Side-chain replacements in a minibinder against an IPExxxVDY family protein

The target is an IPExxxVDY family protein from Gilvibacter, possibly just one domain of it.

Target sequence: MRVERSVIYKFCKREVNLNCTDLYFYDEFVISQMHEGSLCNREAADEIVFAISQFYTENQPFHYISNRIHDYSISPIDLKWFLELLPTMRSYHVVFYDSPSKSHLELESLFAPIPIVAHKQLLHALDALLLQDQALAKYRS

Starting binder sequence: NNIEPYIAIISDDPDDEESYEAVPMLFNKKEQRLYYADDPGRELDMEPPAVFRPDGSAARVRPKLR

Predicted structure:
């Protein structure tokens, strides 16, 4: 489901519309929704990294959700490079909607420096990242 | 003091993403339970995948269920 049509859109704190993607910022996580036919190259990654650094300042940790509602291209090597630029990212989630996207995710996972957590719905990704944060809070106390 | 306003994301059909609604709730901190804001005698009987505060921040609340 598109973020802007979802029940959670009203809680979005900041929307940034880039050439390649729309970013939906929440206090603890950001959702990236790539435009149809976009090439997710290193220039696109630089734009996303810059926008994230302006919202999550002072190395504030966050979760990242890629809502893959459209076809777009990203090489596993460029994904690896992107994830390495954001070392404060606590988790990387992907919401996929078709079988070809699932097969591509398996290839991306071989190169990714952190786990890719795959979901079939946006709210499943939220449940997972909030559960992770709750578990970390118990461990640290 | 013991009652906090929250917004729970819930559905009667969790497999239907379009059926989810943002429903105002009251959290009883002593009981660790969510109640419907428009019917405070009615307890939420399901685990919501997400709960938000009125200011829009996500809450890490896991209500106790019967």
């Amino acid at each position: 489901m598109r973020v802007e049509r979802s029940v959670i859109y009203k809680f979005c704190k900041r929307e940034v519309n880039l050439n390649c993607t729309d970013l939906y910022f929440y206090d603890e996580f950001v959702i990236s929704q790539m435009h149809e036919g976009s090439l997710c190259n290193r220039e696109a990654a630089d734009e996303i990294v810059f926008a994230i650094s302006q919202f999550y300042t002072e190395n504030q940790p966050f979760h990242y959700i890629s809502n893959r509602i459209h076809d777009y291209s990203i090489s596993p090597i460029d994904l690896k490079w992107f994830l390495e630029l954001l070392p404060t990212m606590r988790s990387y989630h992907v919401v996929f909607y078709d079988s070809p996207s699932k097969s591509h995710l398996e290839l991306e996972s071989l190169f990714a420096p952190i786990p890719i957590v795959a979901h079939k719905q946006l709210l499943h990704a939220l449940d997972a990242l909030l559960l992770q944060d709750q578990a970390l809070a118990k461990y640290r106390s | 003091n013991n009652i906090e306003p929250y917004i729970a994301i819930i559905s009667d059909d969790p497999d239907d993403e379009e059926s989810y609604e943002a429903v105002p709730m009251l959290f009883n901190k002593k009981e660790q339970r969510l109640y419907y804001a428009d019917d405070p005698g009615r307890e939420l009987d399901m685990e919501p995948p997400a709960v938000f505060r009125p200011d829009g921040s996500a809450a890490r609340v896991r209500p106790k269920l019967r």

All structures and binding outcomes here are predictions from modelled complexes, not measurements.

The starting binder is the first parent, the design a variant is built on and compared with. Its strand residue Phe52 packs on target Ile8 and Phe11, while its loop residue Arg62 forms a salt bridge with target Asp127 and touches Gln134. How would tyrosine in place of Phe52, with alanine in place of Arg62, change the interaction?

Result: It is predicted to weaken it greatly, and no reliable pose emerges. The added hydroxyl may suit a nonpolar site poorly, and alanine cannot reach out as arginine does.

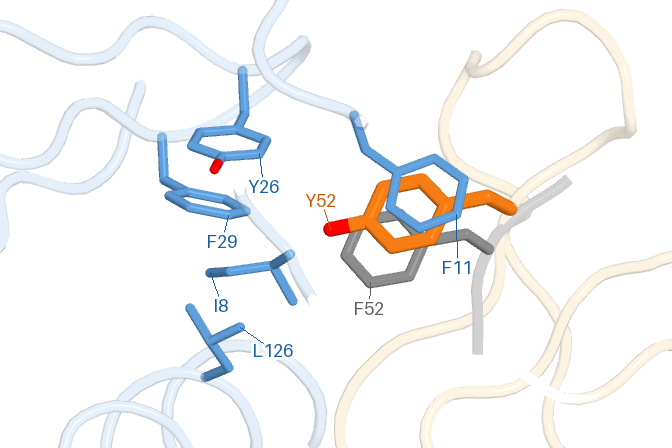
Tyrosine in place of Phe52 near target Ile8, Phe11, Tyr26, Phe29 and Leu126, with the old side chain gray, the new one orange and target residues blue. Here and below, any dashes link polar atoms that lie close in one sampled model; the discussion ignores those that don't recur across predictions.

Binder Ile7, in the first strand, rests on target Phe11, and loop residue Glu18 on target Met1. Is valine in place of Ile7, with asparagine in place of Glu18, an improvement or a regression?

Result: A large predicted regression. Val7 still meets Phe11, but the shorter Asn18 only grazes Met1, and binder Pro49 loses target Leu123. Thinner packing may outweigh the few contacts gained elsewhere.

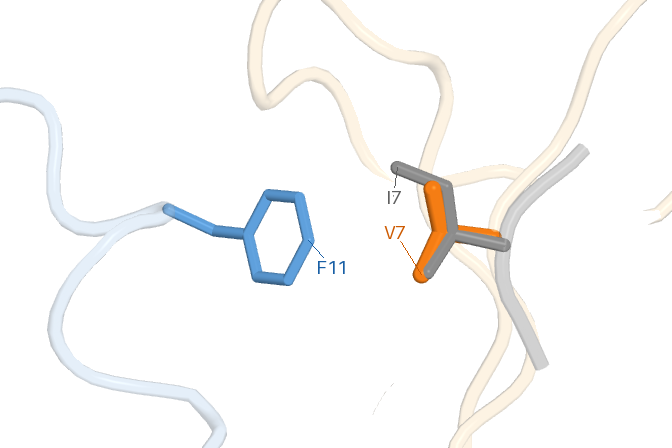
Valine in place of Ile7 beside target Phe11.

Binder Glu17, in a loop, hydrogen bonds to the backbone of target Met1 and Leu122 and packs on Met1 and Gln121. Strand residue Ala58 brushes target Glu28 and Leu130. Is a variant with leucine in place of Glu17 and histidine in place of Ala58 worse than the parent?

Result: Yes, it is predicted to be worse. Leucine keeps the packing, but its side chain cannot hydrogen bond. His58 gains a backbone hydrogen bond with target Asp27 and contact with Phe29, apparently too little compensation, and binder Glu47 now sits near the like charge of target Asp127.

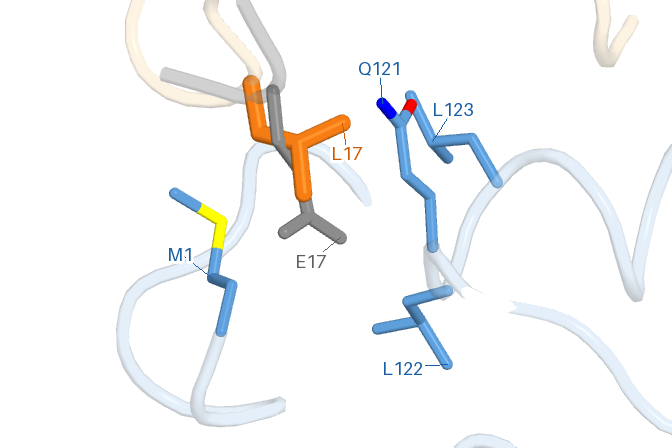
Leucine in place of Glu17 among target Met1, Gln121, Leu122 and Leu123.

Binder Arg53, in a strand, lies at the fringe of target Phe11, as Ala58 does at Glu28 and Leu130. What would tryptophan in place of Arg53 and asparagine in place of Ala58 do to binding?

Result: They are expected to weaken it sharply. Trp53 hardly meets Phe11, and Asn58 only skims target Asp27 and Phe29. The contacts do not explain so large a loss.

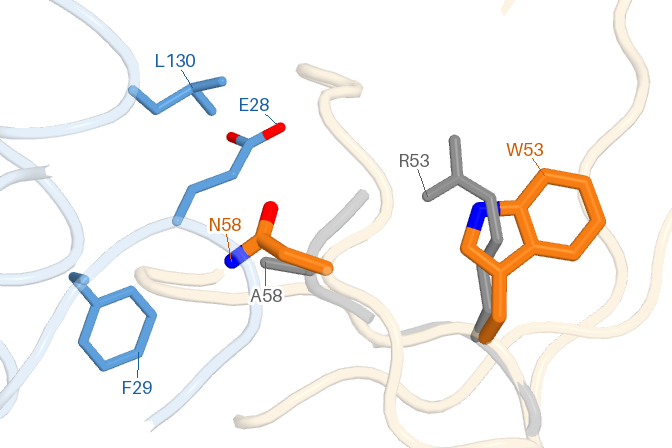
Asparagine in place of Ala58 and tryptophan in place of Arg53, with target Glu28, Phe29 and Leu130.

Consider methionine in place of Phe52, the binder's ring against target Ile8 and Phe11, and tyrosine in place of Arg53, which brushes Phe11. Is this a gain or a loss?

Result: A large predicted loss, with no dependable pose. Flexible methionine may be a poor substitute for a flat ring, though Tyr53 could also be responsible.

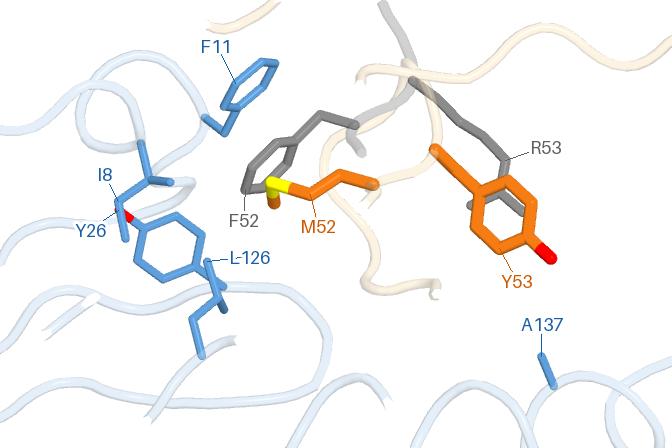
Methionine in place of Phe52 and tyrosine in place of Arg53, with target Ile8, Phe11, Tyr26, Leu126 and Ala137.

Binder Ala50, in a strand, just reaches target Leu126 and Leu130, and Arg62 pairs with target Asp127. Does the binder fare worse with asparagine in place of Ala50 and glutamate in place of Arg62?

Result: Yes, far worse in the prediction, and its placement is uncertain. Plausibly both clash chemically, putting a polar amide beside leucines and a negative charge beside aspartate.

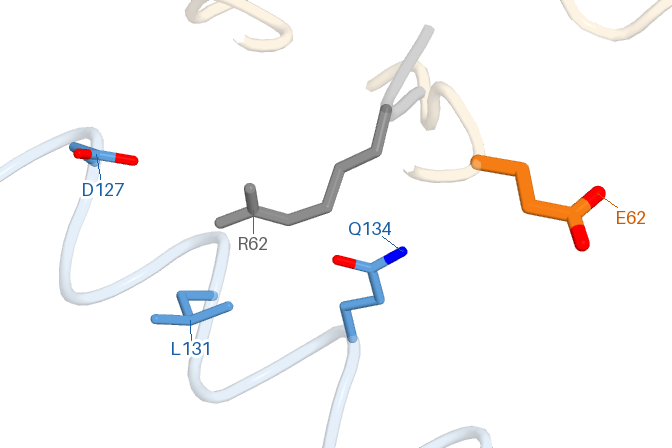
Glutamate in place of Arg62, laid onto the parent's pose, near target Asp127, Leu131 and Gln134.

Binder Ile7 packs on target Phe11, while strand residue Ala22 lightly touches target Val7 and Lys10. How would valine in place of Ile7 and glutamine in place of Ala22 affect the interaction?

Result: They are predicted to weaken it severely, leaving no trustworthy pose. Valine offers less nonpolar surface, and glutamine may crowd a spot that fits alanine.

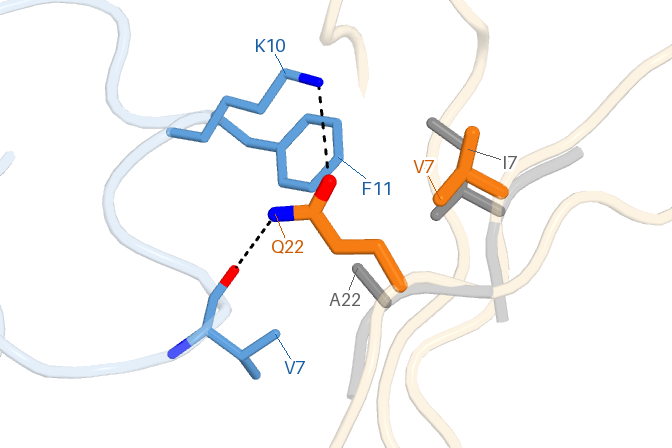
Glutamine in place of Ala22 and valine in place of Ile7, with target Val7, Lys10 and Phe11.

Binder Arg60, in a loop, packs on target Asp133 and forms a salt bridge with it, and Phe52 covers target Ile8 and Phe11. Is phenylalanine in place of Arg60, with leucine in place of Phe52, a step forward or back?

Result: A long step back in predicted binding, without a credible pose. Tyrosine, methionine and leucine at 52 have now all accompanied this outcome, suggesting a need for phenylalanine's shape, although none is tested alone.

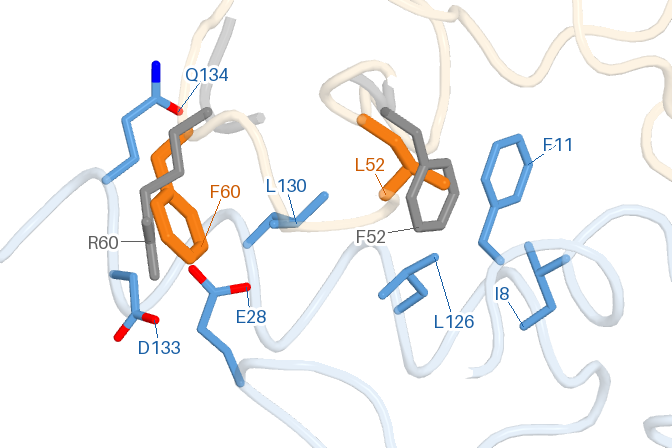
Phenylalanine in place of Arg60 and leucine in place of Phe52, with target Ile8, Phe11, Glu28, Leu126, Leu130, Asp133 and Gln134.

Take proline in place of Ala22, which grazes target Val7 and Lys10, and threonine in place of Arg60, the partner of target Asp133. Is this variant worse than the parent?

Result: Yes, it is computed to be much worse. Pro22 packs on Val7, and Thr60 packs on Asp133 and Gln134, with a backbone hydrogen bond to the latter. However, the salt bridge goes, as do the hydrogen bonds from binder Asp15 to target Gln121 and binder Glu17 to target Met1. Proline lacks a backbone NH and may distort its strand.

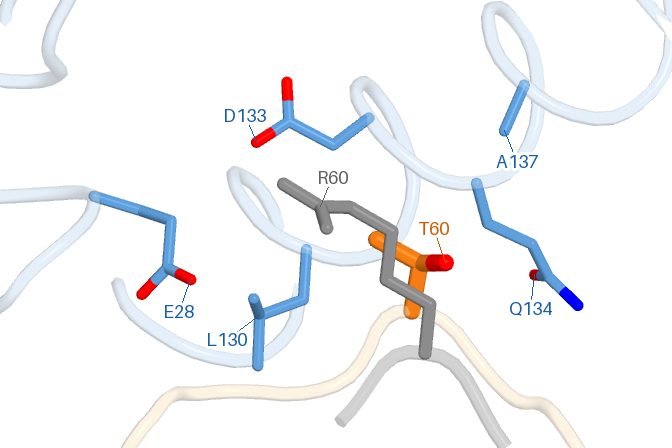
Threonine in place of Arg60 near target Glu28, Leu130, Asp133, Gln134 and Ala137.

In the binder's loops, Glu18 touches target Met1 and Pro49 lies against target Leu123 and Asp127. How would aspartate in place of Glu18 and isoleucine in place of Pro49 alter binding?

Result: They are predicted to weaken it substantially. Both keep their partners, and Ile49 adds target His124, but binder Ile9 loses Leu123. Losing proline's rigidity may shift the neighbouring packing.

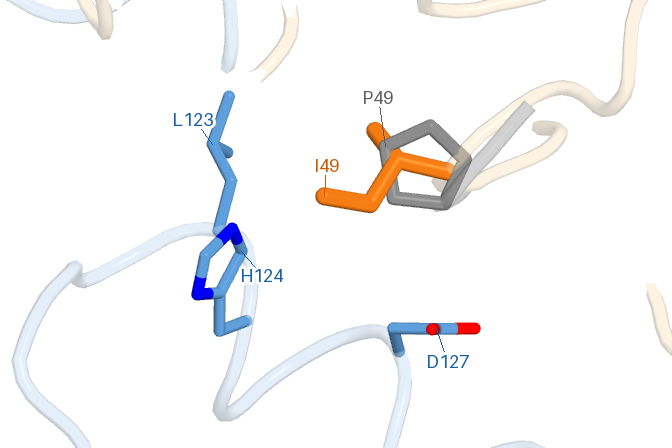
Isoleucine in place of Pro49 beside target Leu123, His124 and Asp127.

Binder Glu17 hydrogen bonds to the backbone of target Met1 and Leu122, and Ala22 skims target Val7 and Lys10. Is leucine in place of Glu17, with glycine in place of Ala22, an improvement or a regression?

Result: A steep predicted regression, with no settled pose. Leucine again removes the hydrogen-bonding carboxylate, and glycine may loosen the strand.

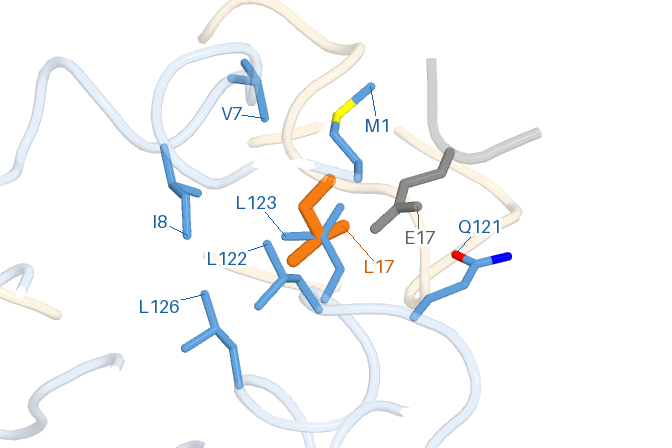
Leucine in place of Glu17, laid onto the parent's pose, with target Met1, Val7, Ile8, Gln121, Leu122, Leu123 and Leu126.

Binder Leu34, in a strand, has no lasting target contact, whereas Pro49 packs on target Leu123 and Asp127. Is the binder worse with phenylalanine in place of Leu34 and alanine in place of Pro49?

Result: Yes, far worse by prediction. Phe34 stays off the target, and Ala49 trades proline's packing for a backbone-to-backbone hydrogen bond with Asp127. A looser loop or a disturbed binder fold could be the cause.

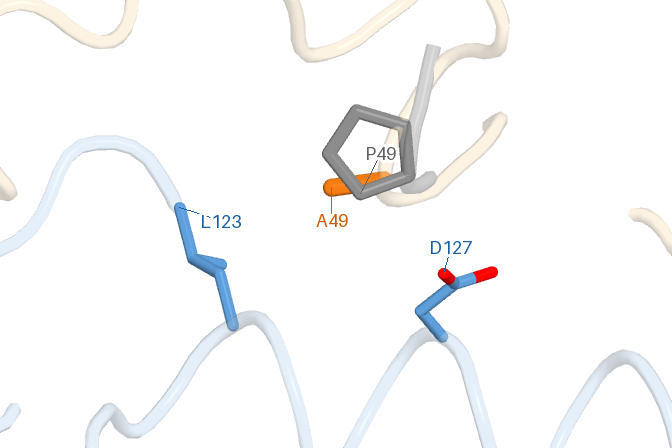
Alanine in place of Pro49 beside target Leu123 and Asp127.

Binder Ala22 borders target Val7 and Lys10, and Arg60 pairs with target Asp133. How would proline in place of each change the interaction?

Result: It is expected to become much weaker. Pro22 packs on Val7 and Lys10, but Pro60 leaves Asp133 and only grazes target Leu130. Lost contact at 60 and strain in the strand at 22 are both plausible reasons.

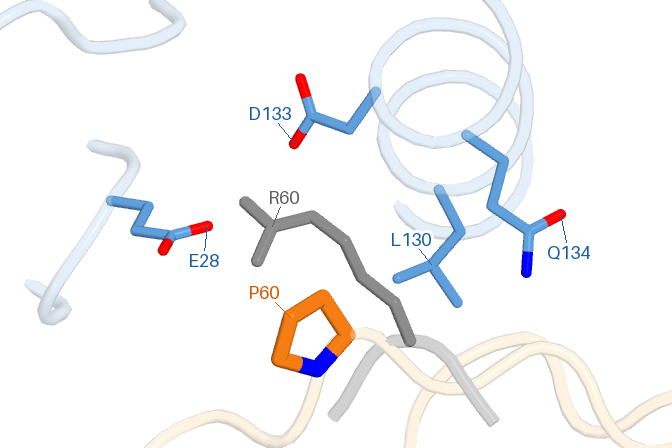
Proline in place of Arg60 near target Glu28, Leu130, Asp133 and Gln134.

Binder Glu21, in a strand, brushes target Val7, and loop residue Asp55 brushes target Lys13. Is isoleucine in place of Glu21, with tryptophan in place of Asp55, an advance or a setback?

Result: A major predicted setback, with no convincing pose. Such light contacts explain little, though removing negative charge near a lysine may contribute.

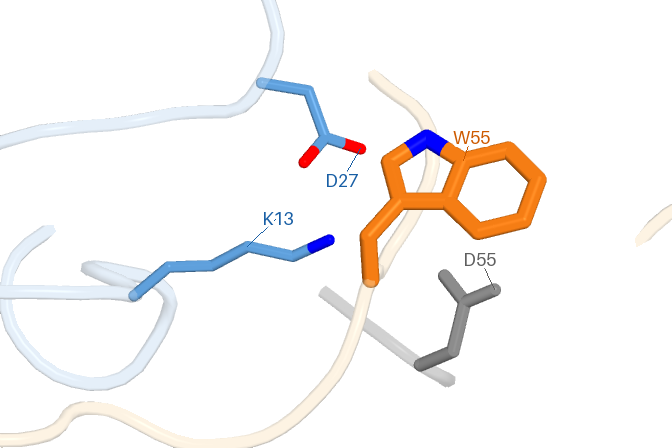
Tryptophan in place of Asp55 near target Lys13 and Asp27.

Now put glutamine in place of Glu21, at the edge of target Val7, and threonine in place of Arg60, which pairs with target Asp133. Is this variant worse than the parent?

Result: No, it is predicted to be better, and with both replacements it becomes the parent. Gln21 still only brushes Val7, while Thr60 packs on Asp133 and Gln134. Binder Ala50 now packs on target Leu126 and binder Ser57 on target Asp27, and binder Ala58 gains a backbone hydrogen bond with target Glu28, although binder Asp15 loses its bond to target Gln121. A shorter side chain at 60 may let this region settle closer, but Gln21 may share the credit. The earlier loss with Thr60 now points toward its companion, Pro22.

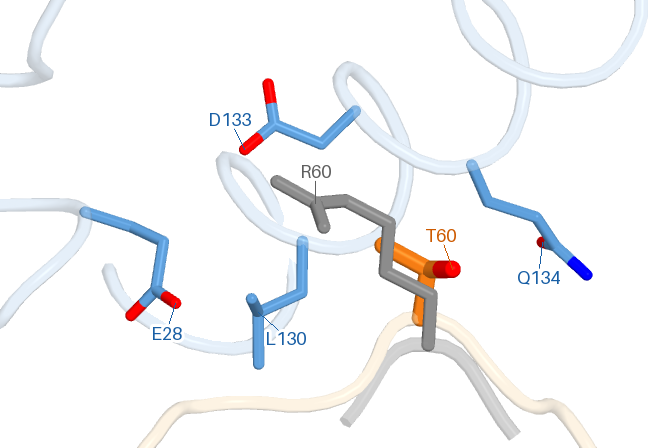
Threonine in place of Arg60 with target Glu28, Leu130, Asp133 and Gln134.

In this parent, Arg62 forms a salt bridge with target Asp127, hydrogen bonds to its backbone and packs on Leu131 and Gln134. Binder Glu18 rests on target Met1. What would proline in place of Glu18 and valine in place of Arg62 do to binding?

Result: They are predicted to weaken it drastically, and no reliable pose remains. Valine has no polar group to offer this site, and proline may bend the loop by Met1.

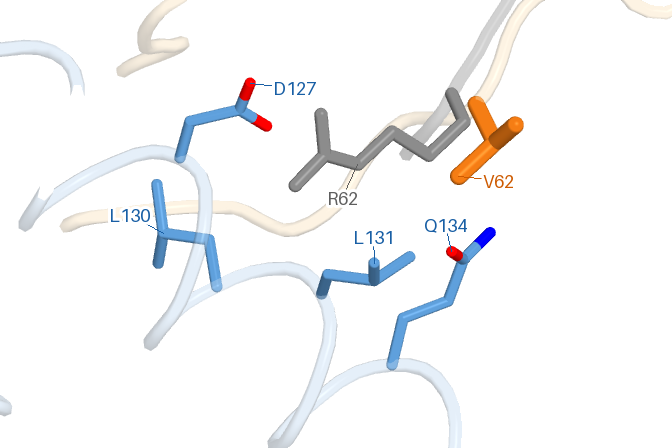
Valine in place of Arg62, laid onto the parent's pose, near target Asp127, Leu130, Leu131 and Gln134.

Binder Ala50 packs on target Leu126, and Arg62 engages target Asp127, Leu131 and Gln134. Is isoleucine in place of Ala50, with glutamine in place of Arg62, an improvement or a regression?

Result: A predicted improvement, and both pass into the new parent. Ile50 spans target Leu126 and Leu130, while Gln62 gives up the salt bridge and hydrogen bonds to Gln134. Binder Phe52 gains target Tyr26, and Thr60 moves from target Asp133 onto Leu130 and Leu131, though binder Ser57 loses target Asp27. Fuller cover of the leucines probably helps, and a neutral polar residue appears sufficient at 62, but the two effects cannot be separated.

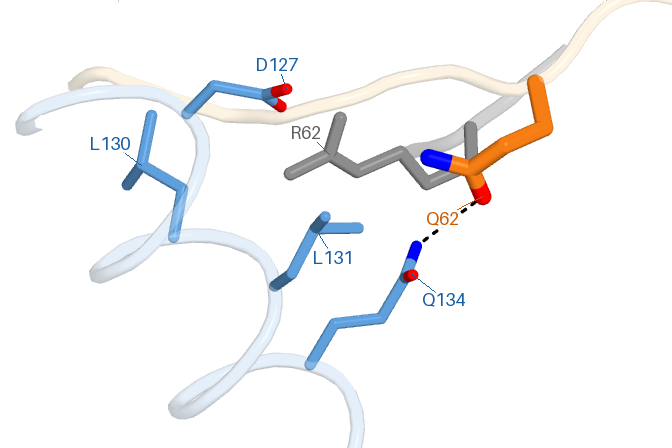
Glutamine in place of Arg62 near target Asp127, Leu130, Leu131 and Gln134.

Binder Gln21 grazes target Val7, and Pro49 now only brushes target Asp127. Is a variant with leucine in place of Gln21 and valine in place of Pro49 worse than the parent?

Result: Yes, it is predicted to be far worse. Leu21 remains marginal, and Val49 packs on target Leu126 and Asp127. Despite some gains elsewhere, binder Ile9, Glu18 and Ala22 lose their packing on target Leu123, Met1 and Phe11, respectively. As with isoleucine and alanine at 49, removing proline may change how the binder sits.

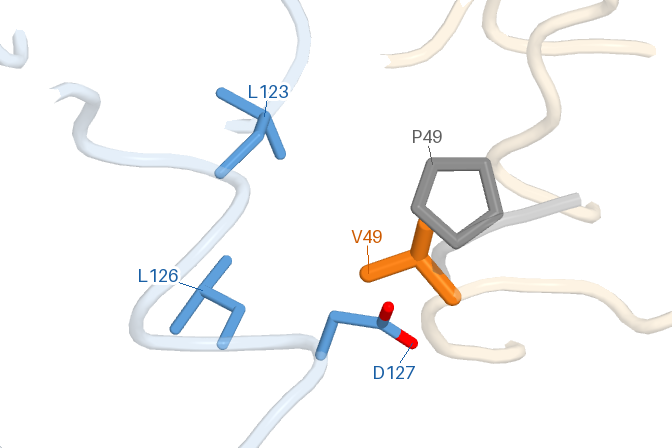
Valine in place of Pro49 beside target Leu123, Leu126 and Asp127.

The best design carries Gln21, Ile50, Thr60 and Gln62. It is predicted to bind far better than the starting binder, with a confidently modelled interface.

Final binder sequence: NNIEPYIAIISDDPDDEESYQAVPMLFNKKEQRLYYADDPGRELDMEPPIVFRPDGSAATVQPKLR

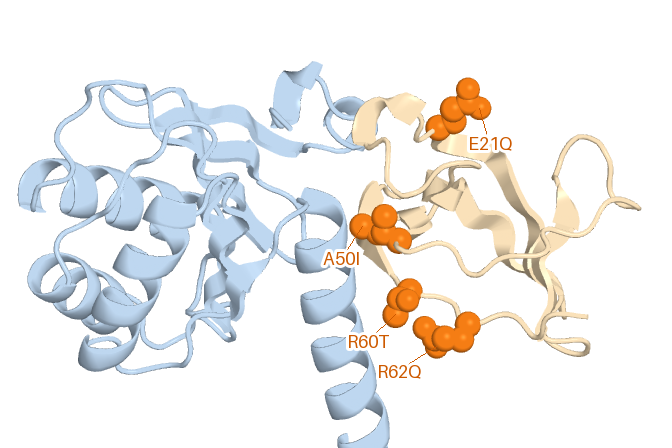
The whole final complex, with the target pale blue, the binder pale orange and side chains that differ from the start as orange spheres.

The predictions favor a binder that covers this target's nonpolar patches. Binder Ile7 and a small Ala22 meet target Phe11, Ile9 meets target Val7 and Leu123, and Tyr20 also lies on Leu123. Phenylalanine at 52 fits target Ile8, Phe11 and Tyr26. Branched, nonpolar Ile50 and compact Thr60 share target Leu126, Leu130 and Leu131.

Around these patches, the models favor polar side chains: glutamate at 17 for the backbone of target Leu122, glutamate at 18 against target Met1, and glutamine at 21 and 62, the latter bonding to target Gln134. Binder Asp55 and Ala58 add backbone hydrogen bonds with target Lys13 and Glu28. The starting salt bridges to target Asp127 and Asp133 appear dispensable.

The predictions argue against replacing Phe52, Pro49 or Ala22, shortening Ile7 or Glu18, putting leucine at 17, placing alanine, valine or glutamate at 62, and adding bulky nonpolar groups at the fringe positions 21, 53 and 55. Because every variant changes two residues, each of these preferences remains an inference.